The target is a redoxin domain-containing protein from Actinomycetota, and the sequence used may be one domain of it.

Target sequence: MRKIIAIITCSLLLASCSAPSTKKSDAIGEIVSCTTINTDRITTKGTVLPCLDGGPGIVMEALRGPVVVNVWGSWCAPCIEEMPYFVALAETGKINIVGVDVEEKNVAAGKKFALSHGMNWPILYDPDGRTKALYGMGVPVTWYINAKGEVAYRHVGLVKSRKILFDEVRKYLDVDL

Starting binder, a 63-residue minibinder and the first reference: RRRELRRFRRLMRRYKPREYREFLRTVRQQRRDDGDDDDDDDDDLYYLYEYYYSNPRLGGVFR

Here is the predicted structure of the unmutated complex.
């Protein structure tokens, strides 16, 4: 909401200036909001993470699937290597993806990384690593959370191919890819 | 890369032995679950190495 309003105000309300839209702008698009993340309405206590877009996030324990959760950091070279597979997965439209951006020095680094690599899904922001239970000793880590909210599988480290990622989604989340 | 990973193994065994054993157990099981017949831990250890050396929030003996 706030980001949309600011963009509209800057670009559209100055329509008389008409310039400007792309204006120079930013080669960086917008980070997806977290308002569409599927959560239960009962769980109100736990680890609260904001959204990378600056808006509201979720209580992590309230997260419900089926969903693929990908944990990464902007400093993570292997995360770059697997990202095309997650982009391909998102493009199917068949499964939701949620990112968790961990251990960042600043939000701008996470936003730049997300936009540069085509992360067109909601991303939660965890700069201090409060969710270390999700990723243990390192990133990337991918979690497969089923419709019951159970962790069906956890893939530690690089997902080495599109085939592996898609097979894991089919197997653990019962999605027809 | 092998020489760096040998030094990294020694540091992990000395300073974070429980975490190191848990990591190895996890990735070995994952390779079995994926049907991967590779018995070499080096690729998985490389990603752990990158976590400690690339992460600007981590300091200490691994730098």
């Amino acid at each position: 909401m706030r980001k949309i309003i600011a963009i509209i105000t800057c670009s559209l309300l100055l329509a008389s200036c008409s310039a400007p839209s792309t204006k120079k702008s930013d080669a960086i698009g917008e980070i997806v909001s977290c308002t569409t993340i599927n959560t239960d309405r009962i769980t109100t206590k736990g680890t609260v993470l904001p959204c990378l877009d600056g808006g509201p996030g979720i209580v992590m324990e309230a997260l419900r699937g089926p969903v693929v959760v990908n944990v990464w950091g902007s400093w993570c070279a292997p995360c770059i290597e697997e990202m095309p597979y997650f982009v391909a997965l998102a493009e199917t439209g068949k499964i939701n993806i949620v990112g968790v951006d961990v251990e960042e020095k600043n939000v701008a680094a996470g936003k730049k990384f997300a936009l540069s690599h085509g992360m067109n899904w909601p991303i939660l922001y965890d700069p201090d690593g409060r969710t270390k239970a999700l990723y243990g000793m390192g990133v990337p880590v991918t979690w497969y959370i089923n419709a019951k909210g159970e962790v069906a599988y956890r893939h530690v480290g690089l997902v080495k191919s599109r085939k592996i990622l898609f097979d894991e989604v089919r197997k653990y989340l019962d999605v027809d890819l | 890369r092998r020489r760096e990973l040998r030094r990294f193994r020694r540091l992990m065994r000395r300073y974070k032995p429980r975490e190191y054993r848990e990591f190895l157990r996890t990735v070995r099981q994952q390779r079995r679950d994926d049907g991967d017949d590779d018995d070499d831990d080096d690729d998985d250890l490389y990603y752990l190495y990158e976590y400690y050396y690339s992460n600007p929030r981590l300091g200490g003996v691994f730098r």

Every structure and every binding effect described here is a computational prediction, not a measurement.

For this binder, E19A + L48I + N55V is predicted to hinder binding, so the reference stands. In the reference, E19 (helix 2) and L48 (helix 3) both rest against target M137, while N55, in the loop after helix 3, lies on target W75 and hydrogen-bonds to target E103. The mutant gives no pose clear enough to show what replaces these contacts. E19A shortens a side chain that reaches M137, but the three edits cannot be separated here.

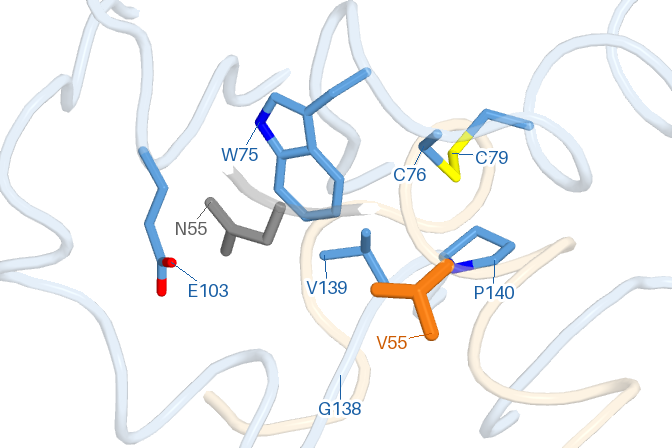
N55V laid onto the earlier design's pose, near target W75, E103 and V139, with the old side chain gray, the new one orange and the target's residues blue. These views use one predicted model apiece and draw its polar contacts as dashes; the text goes by what most predictions agree on, which may be fewer bonds.

Looking at L48I alone, the predicted binding verdict is neutral, and the reference is kept. I48 still meets target M137 from helix 3, as L48 does. Leucine and isoleucine are similar in size and equally nonpolar, which probably explains the tie. Elsewhere, binder Q30 loses its hydrogen bond to target H155, and binder D34 gains a contact with target I164.

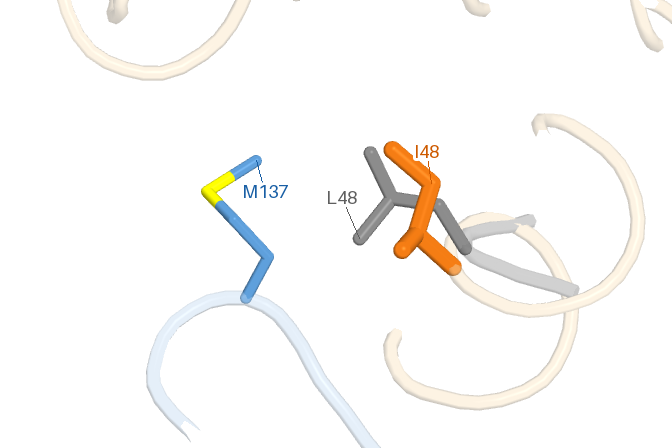
L48I on helix 3, with target M137.

The takeaway for N55V alone is that predicted binding holds steady; the reference does not change. V55 keeps to target W75 and touches E103, but it cannot make N55's hydrogen bond to E103. Binder Y51 also loses its bond to E103, and P56 leaves W75 and K105. Against that, binder D36 forms a salt bridge with target K160, and Y51 reaches target Y135 and V139. These gains may offset the losses.

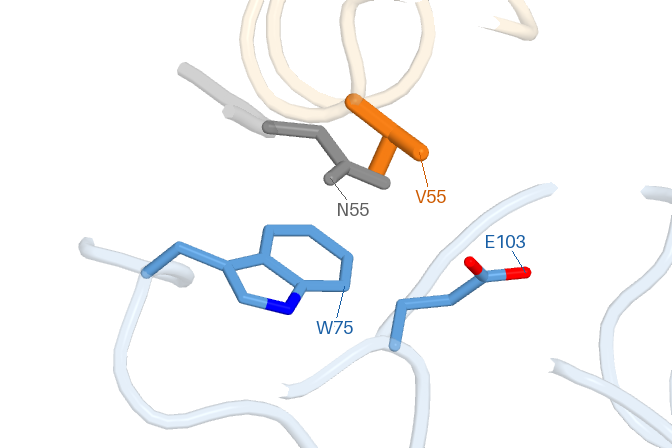
N55V in the loop after helix 3, with target W75 and E103.

For this binder, S54G is predicted to help binding, and the mutant becomes the reference. Residue 54 ends helix 3, at the edge of the interface, where serine and glycine alike only graze target W75. The edit removes a small polar side chain, yet the listed contacts do not change, so they leave the gain unexplained.

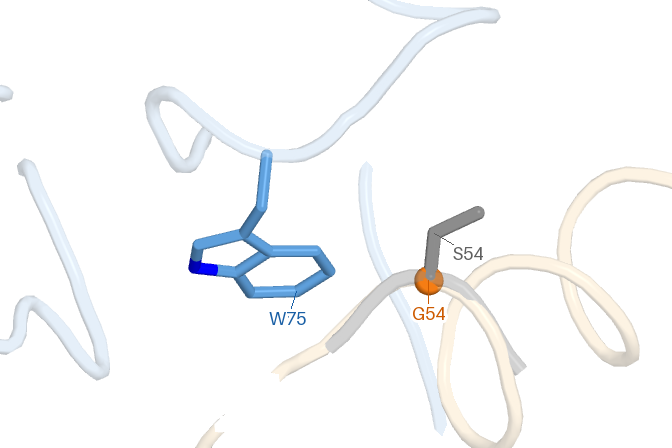
S54G at the end of helix 3, with target W75.

Looking at Y47P, the predicted binding verdict is unfavorable, and the reference stays. Y47, on helix 3, lies against target P78 and G157. The mutant's pose is too uncertain to say what P47 touches. Proline has no aromatic ring, so it probably cannot cover the same surface.

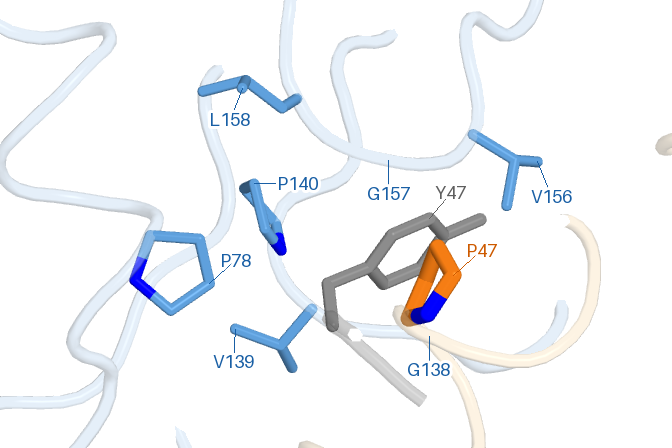
Y47P on helix 3, with target P78, V156 and G157 among the residues drawn.

The takeaway for F23H + D34H + E50A is that predicted binding improves greatly, and all three edits enter the reference. On helix 2, F23 lies on target M137 and V156, whereas H23 only skims M137. D34, also on helix 2, sits near target E168, an unfavorable pairing of like charges. H34 instead hydrogen-bonds to E168 and lies against Y153. On helix 3, A50 still meets target P78, as E50 does. Elsewhere, binder R1 forms a salt bridge with target E81, Y46 hydrogen-bonds to E81, and D33 reaches Y153, while Y47 leaves P78. Relief of the charge clash at position 34 may contribute, but no single edit can claim the gain.

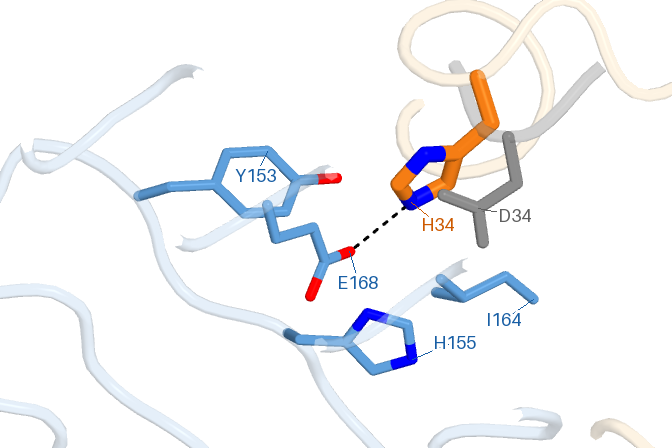
D34H on helix 2, with target Y153, H155, I164 and E168.

For this binder, E19V + P56Y + R57Y is predicted to hinder binding severely, and the reference is retained. E19 touches target M137 from helix 2. In the loop, P56 covers target W75 and K105, and R57 lies against E103 and D128 while its side chain hydrogen-bonds to the backbone of P127. No trustworthy pose shows what the new residues do. R57Y removes a positive charge beside two acidic target residues, a plausible part of the loss, though the edits are not tested apart.

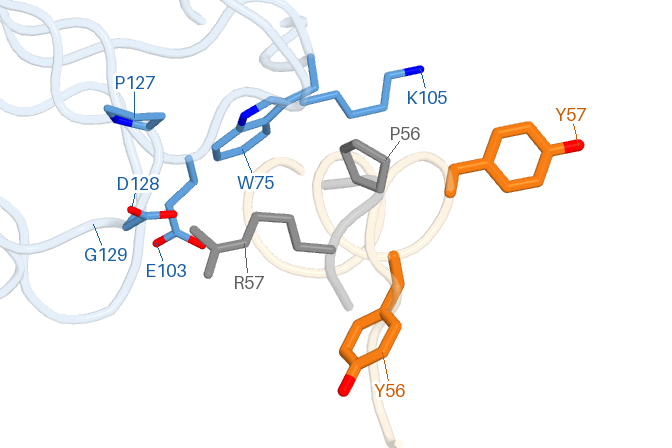
P56Y and R57Y laid onto the earlier design's pose, near target W75, E103, K105 and D128.

Looking at E22M + D33E + P56R, the predicted binding verdict is strongly unfavorable, so the reference holds. On helix 2, M22 still touches target M137, as E22 does, and E33 stays against target Y153 but loses D33's hydrogen bond to it. In the loop, P56 lies on W75 and K105, while R56 merely brushes K105. Placing arginine near a lysine of like charge may hurt, but the blame cannot be assigned among the three.

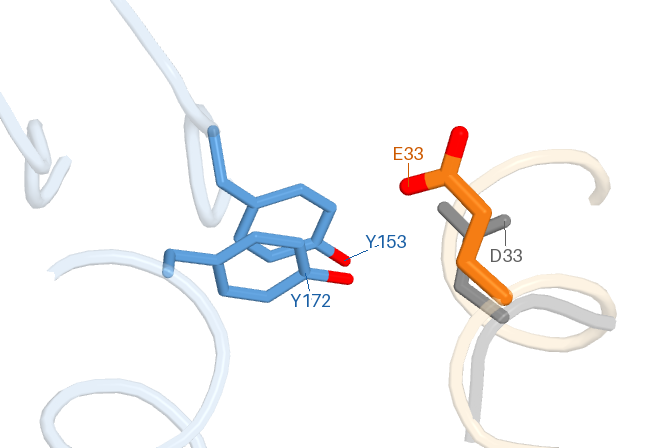
D33E on helix 2, with target Y153 and Y172.

The takeaway for Y47S is that predicted binding deteriorates, and the reference is unchanged. Y47 now rests on target G138, V156 and G157. S47 has only faint contact with G138, V139, P140 and G157, probably because it is small and lacks the ring. Binder D44 also loses its salt bridge with target K160, although Y46 gains contact with E81.

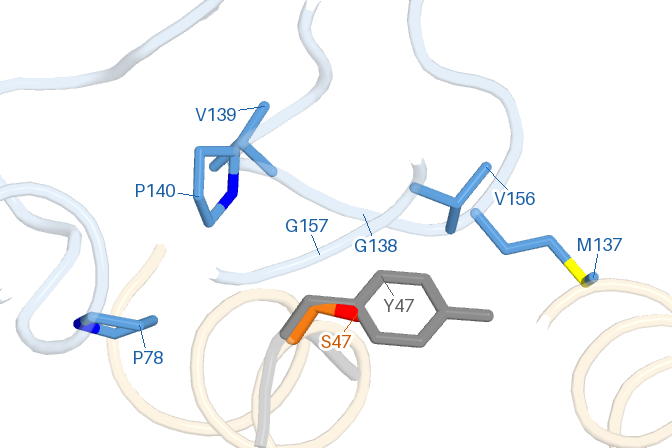
Y47S on helix 3, with target G138, V139, P140, V156 and G157 among the residues drawn.

For this binder, Y47V is predicted to hinder binding severely, leaving the reference in place. V47 keeps target G138 and G157 and exchanges V156 for V139. Binder Y46 gains E81 and L158, but the D44 salt bridge with K160 is lost again. Valine is nonpolar but not aromatic, so greasiness alone probably does not replace tyrosine here.

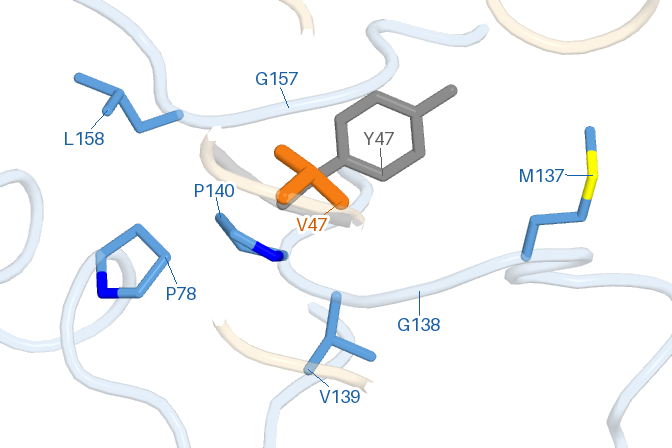
Y47V on helix 3, with target G138, V139, G157 and L158 among the residues drawn.

Looking at H23Y, the predicted binding verdict is unfavorable, and the reference keeps H23. Y23 makes more local contact than H23, lying on target M137 and V156. Binder Q30 also gains a hydrogen bond to H155, and Y47 reaches P78 and L158. The costs appear elsewhere: R1 loses its salt bridge with target E81, and Y46 loses both its hydrogen bond to E81 and its contact with P78. Those lost polar links may outweigh the added contact.

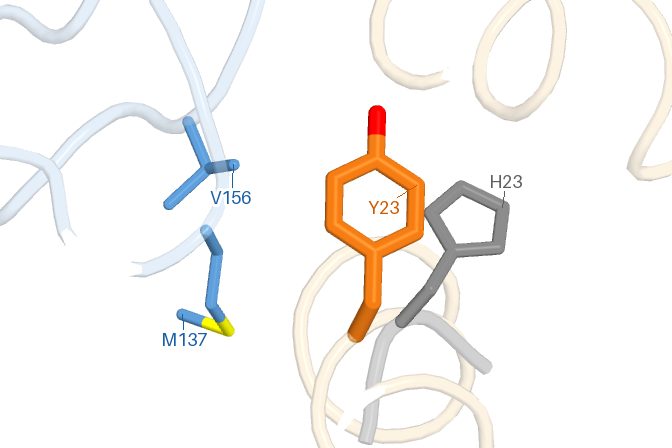
H23Y on helix 2, with target M137 and V156.

The takeaway for Y47L is that predicted binding deteriorates sharply, so the reference remains. L47 touches all three of Y47's target partners, G138, V156 and G157, and adds V139. Local contact therefore does not explain the result, though the missing aromatic ring may matter. Elsewhere, binder R1 loses its salt bridge with E81, E22 leaves M137, and D33 leaves Y153, while Y46 gains E81 and L158.

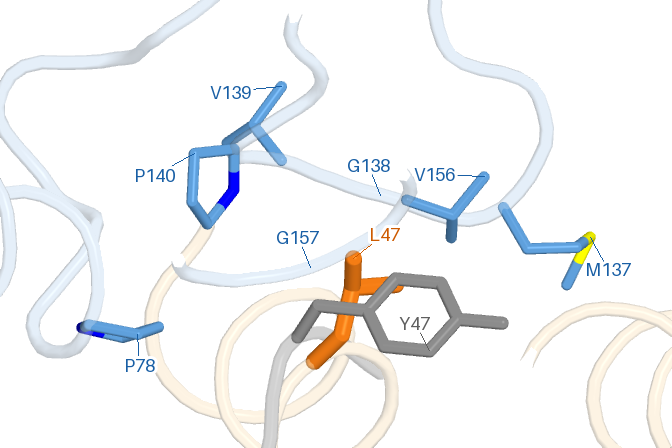
Y47L on helix 3, with target G138, V139, V156 and G157 among the residues drawn.

For this binder, A50F is predicted to hinder binding severely, and the reference keeps A50. This small helix 3 residue sits against target P78. The mutant's pose is not reliable enough to place F50. Phenylalanine is far larger than alanine, so crowding is a likely cause.

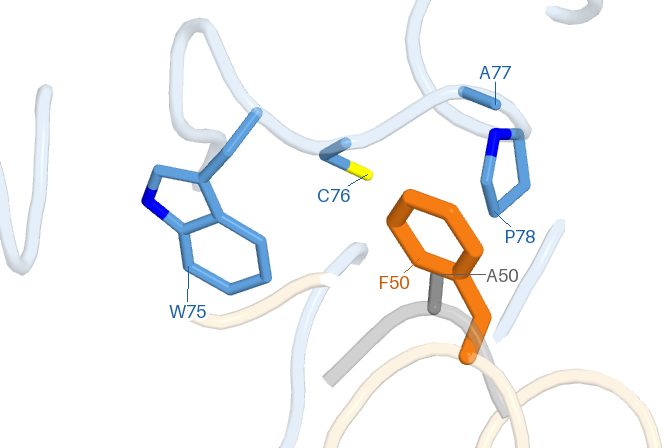
A50F on helix 3, with target W75, C76, A77 and P78.

Looking at D33W + Y51F + N55L, the predicted binding verdict is strongly unfavorable, and the reference is kept. D33, on helix 2, hydrogen-bonds to target Y153. Y51, on helix 3, lies on target W75, E103, M137 and G138 and hydrogen-bonds to E103 and K132. N55 covers W75 and bonds to E103. The new side chains have no dependable pose. All three edits remove polar groups that bond to the target, a possible shared cause that this mutant cannot divide among them.

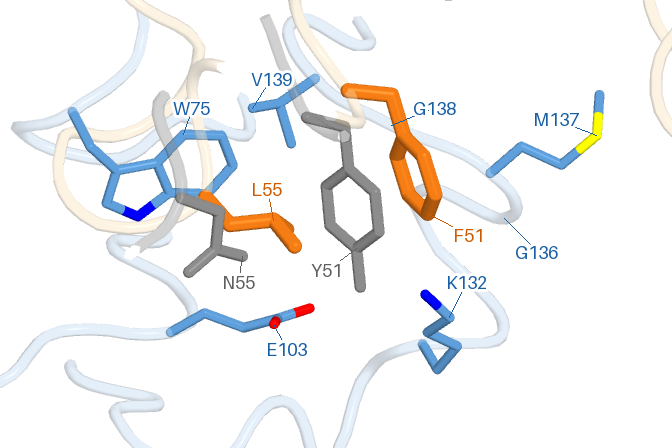
Y51F and N55L laid onto the earlier design's pose, near target W75, E103, K132 and M137.

The takeaway for Y51L is that predicted binding deteriorates sharply; the reference stays as it is. Y51 combines broad contact with hydrogen bonds to target E103 and K132. No clear pose exists for L51, but leucine has neither an aromatic ring nor a hydroxyl, so it probably cannot do both jobs.

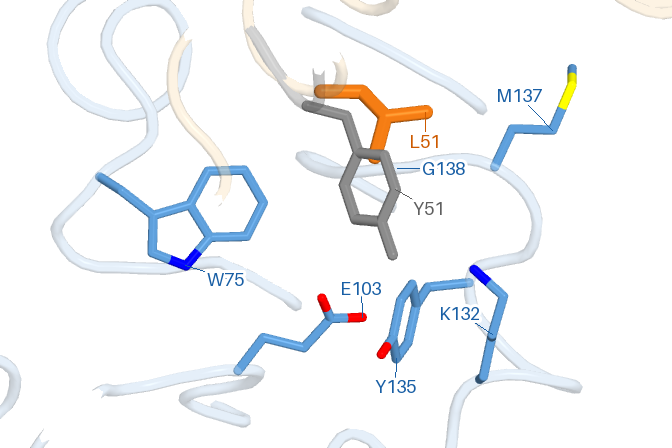
Y51L on helix 3, with target W75, E103, K132 and M137 among the residues drawn.

For this binder, Y51F is predicted to hinder binding, and the reference retains Y51. F51 keeps every packing partner: target W75, E103, M137 and G138. What disappears is the pair of hydrogen bonds to E103 and K132. Because phenylalanine differs from tyrosine only by lacking the hydroxyl, this mutant suggests that the polar group matters in its own right.

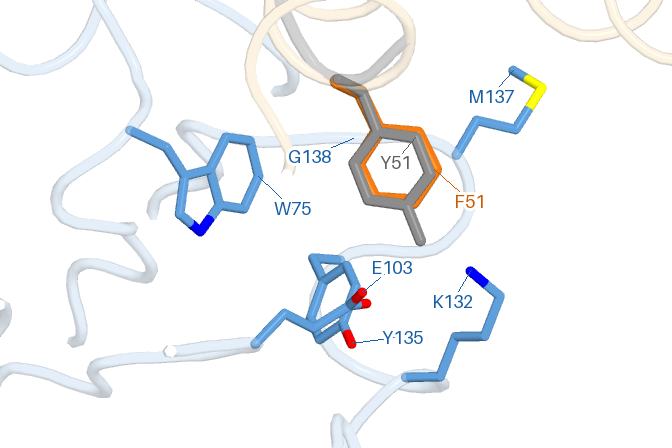
Y51F on helix 3, with target W75, E103, K132 and M137 among the residues drawn.

Looking at N55F, the predicted binding verdict is strongly unfavorable, and the reference does not move. N55 covers target W75 and hydrogen-bonds to E103. F55 has no well-defined pose. It is much bulkier than asparagine and cannot make that side-chain bond; its size is the likelier problem, since the smaller valine, also unable to make the bond, is predicted neutral in the starting design.

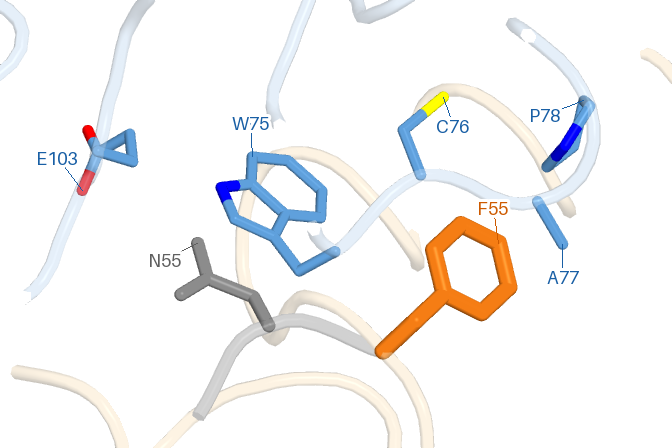
N55F in the loop after helix 3, with target W75, P78 and E103 among the residues drawn.

The takeaway for H34R is that predicted binding improves, and R34 enters the reference. H34 lies against target Y153 and E168 and hydrogen-bonds to E168. R34 gives these up and rests on I164 instead, while binder Y51 loses M137. The contact list does not account for the gain. Arginine's positive charge may still suit the neighborhood of acidic E168, although no salt bridge is predicted.

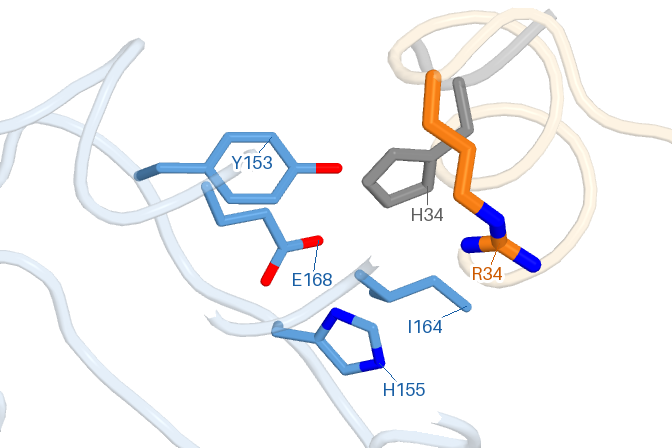
H34R on helix 2, with target Y153, H155, I164 and E168.

For this binder, A50H is predicted to hinder binding, and the reference keeps A50. H50 touches target P78, as A50 does, and adds A77. Binder Y47 also gains V139 and Y51 gains M137, while Y46 loses A77. More contact does not mean a better prediction here; the larger side chain may strain the fit.

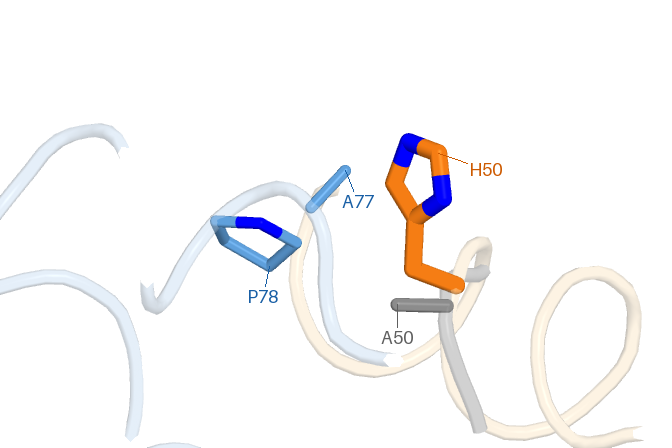
A50H on helix 3, with target A77 and P78.

The best design overall is the one adopted with H34R. It carries F23H, D34R, E50A and S54G relative to the start, and its binding is predicted to be far better.

Final sequence: RRRELRRFRRLMRRYKPREYREHLRTVRQQRRDRGDDDDDDDDDLYYLYAYYYGNPRLGGVFR

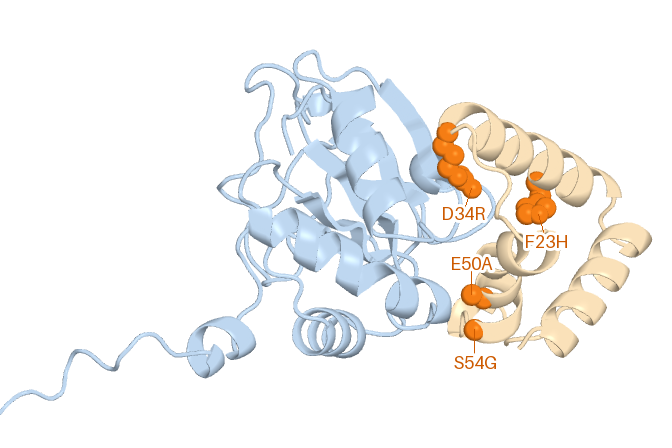
The whole final complex, with the target pale blue, the binder pale orange and the side chains that differ from the start shown as orange spheres.

For this target, the predictions favor a binder whose helix 3 presents two tyrosines. Y51 should cover target W75 and G138 while hydrogen-bonding to E103 and K132; both phenylalanine and leucine are predicted worse. Y47 should lie over G138, V156 and G157, where proline, serine, valine and leucine all fall short. Between them, position 50 favors small alanine against P78, and both phenylalanine and histidine are best avoided. Position 48 needs a nonpolar side chain at M137, with leucine and isoleucine about equal.

On helix 2, position 34 favors arginine over histidine near E168, and the original aspartate looks poorly suited by charge, though it was replaced alongside other edits. Histidine at 23 is favored over tyrosine, while its advantage over phenylalanine is not isolated. In the loop, N55 suits W75 and E103; valine is tolerated in the starting design, but phenylalanine is not. The final model also keeps R57 paired with D128, D33 with Y153, D44 with K160 and R1 with E81. These polar links seem worth preserving, though no edit tests any of them alone. Above all, added contact is not a reliable guide: several mutants here gain it and are still predicted to bind less well.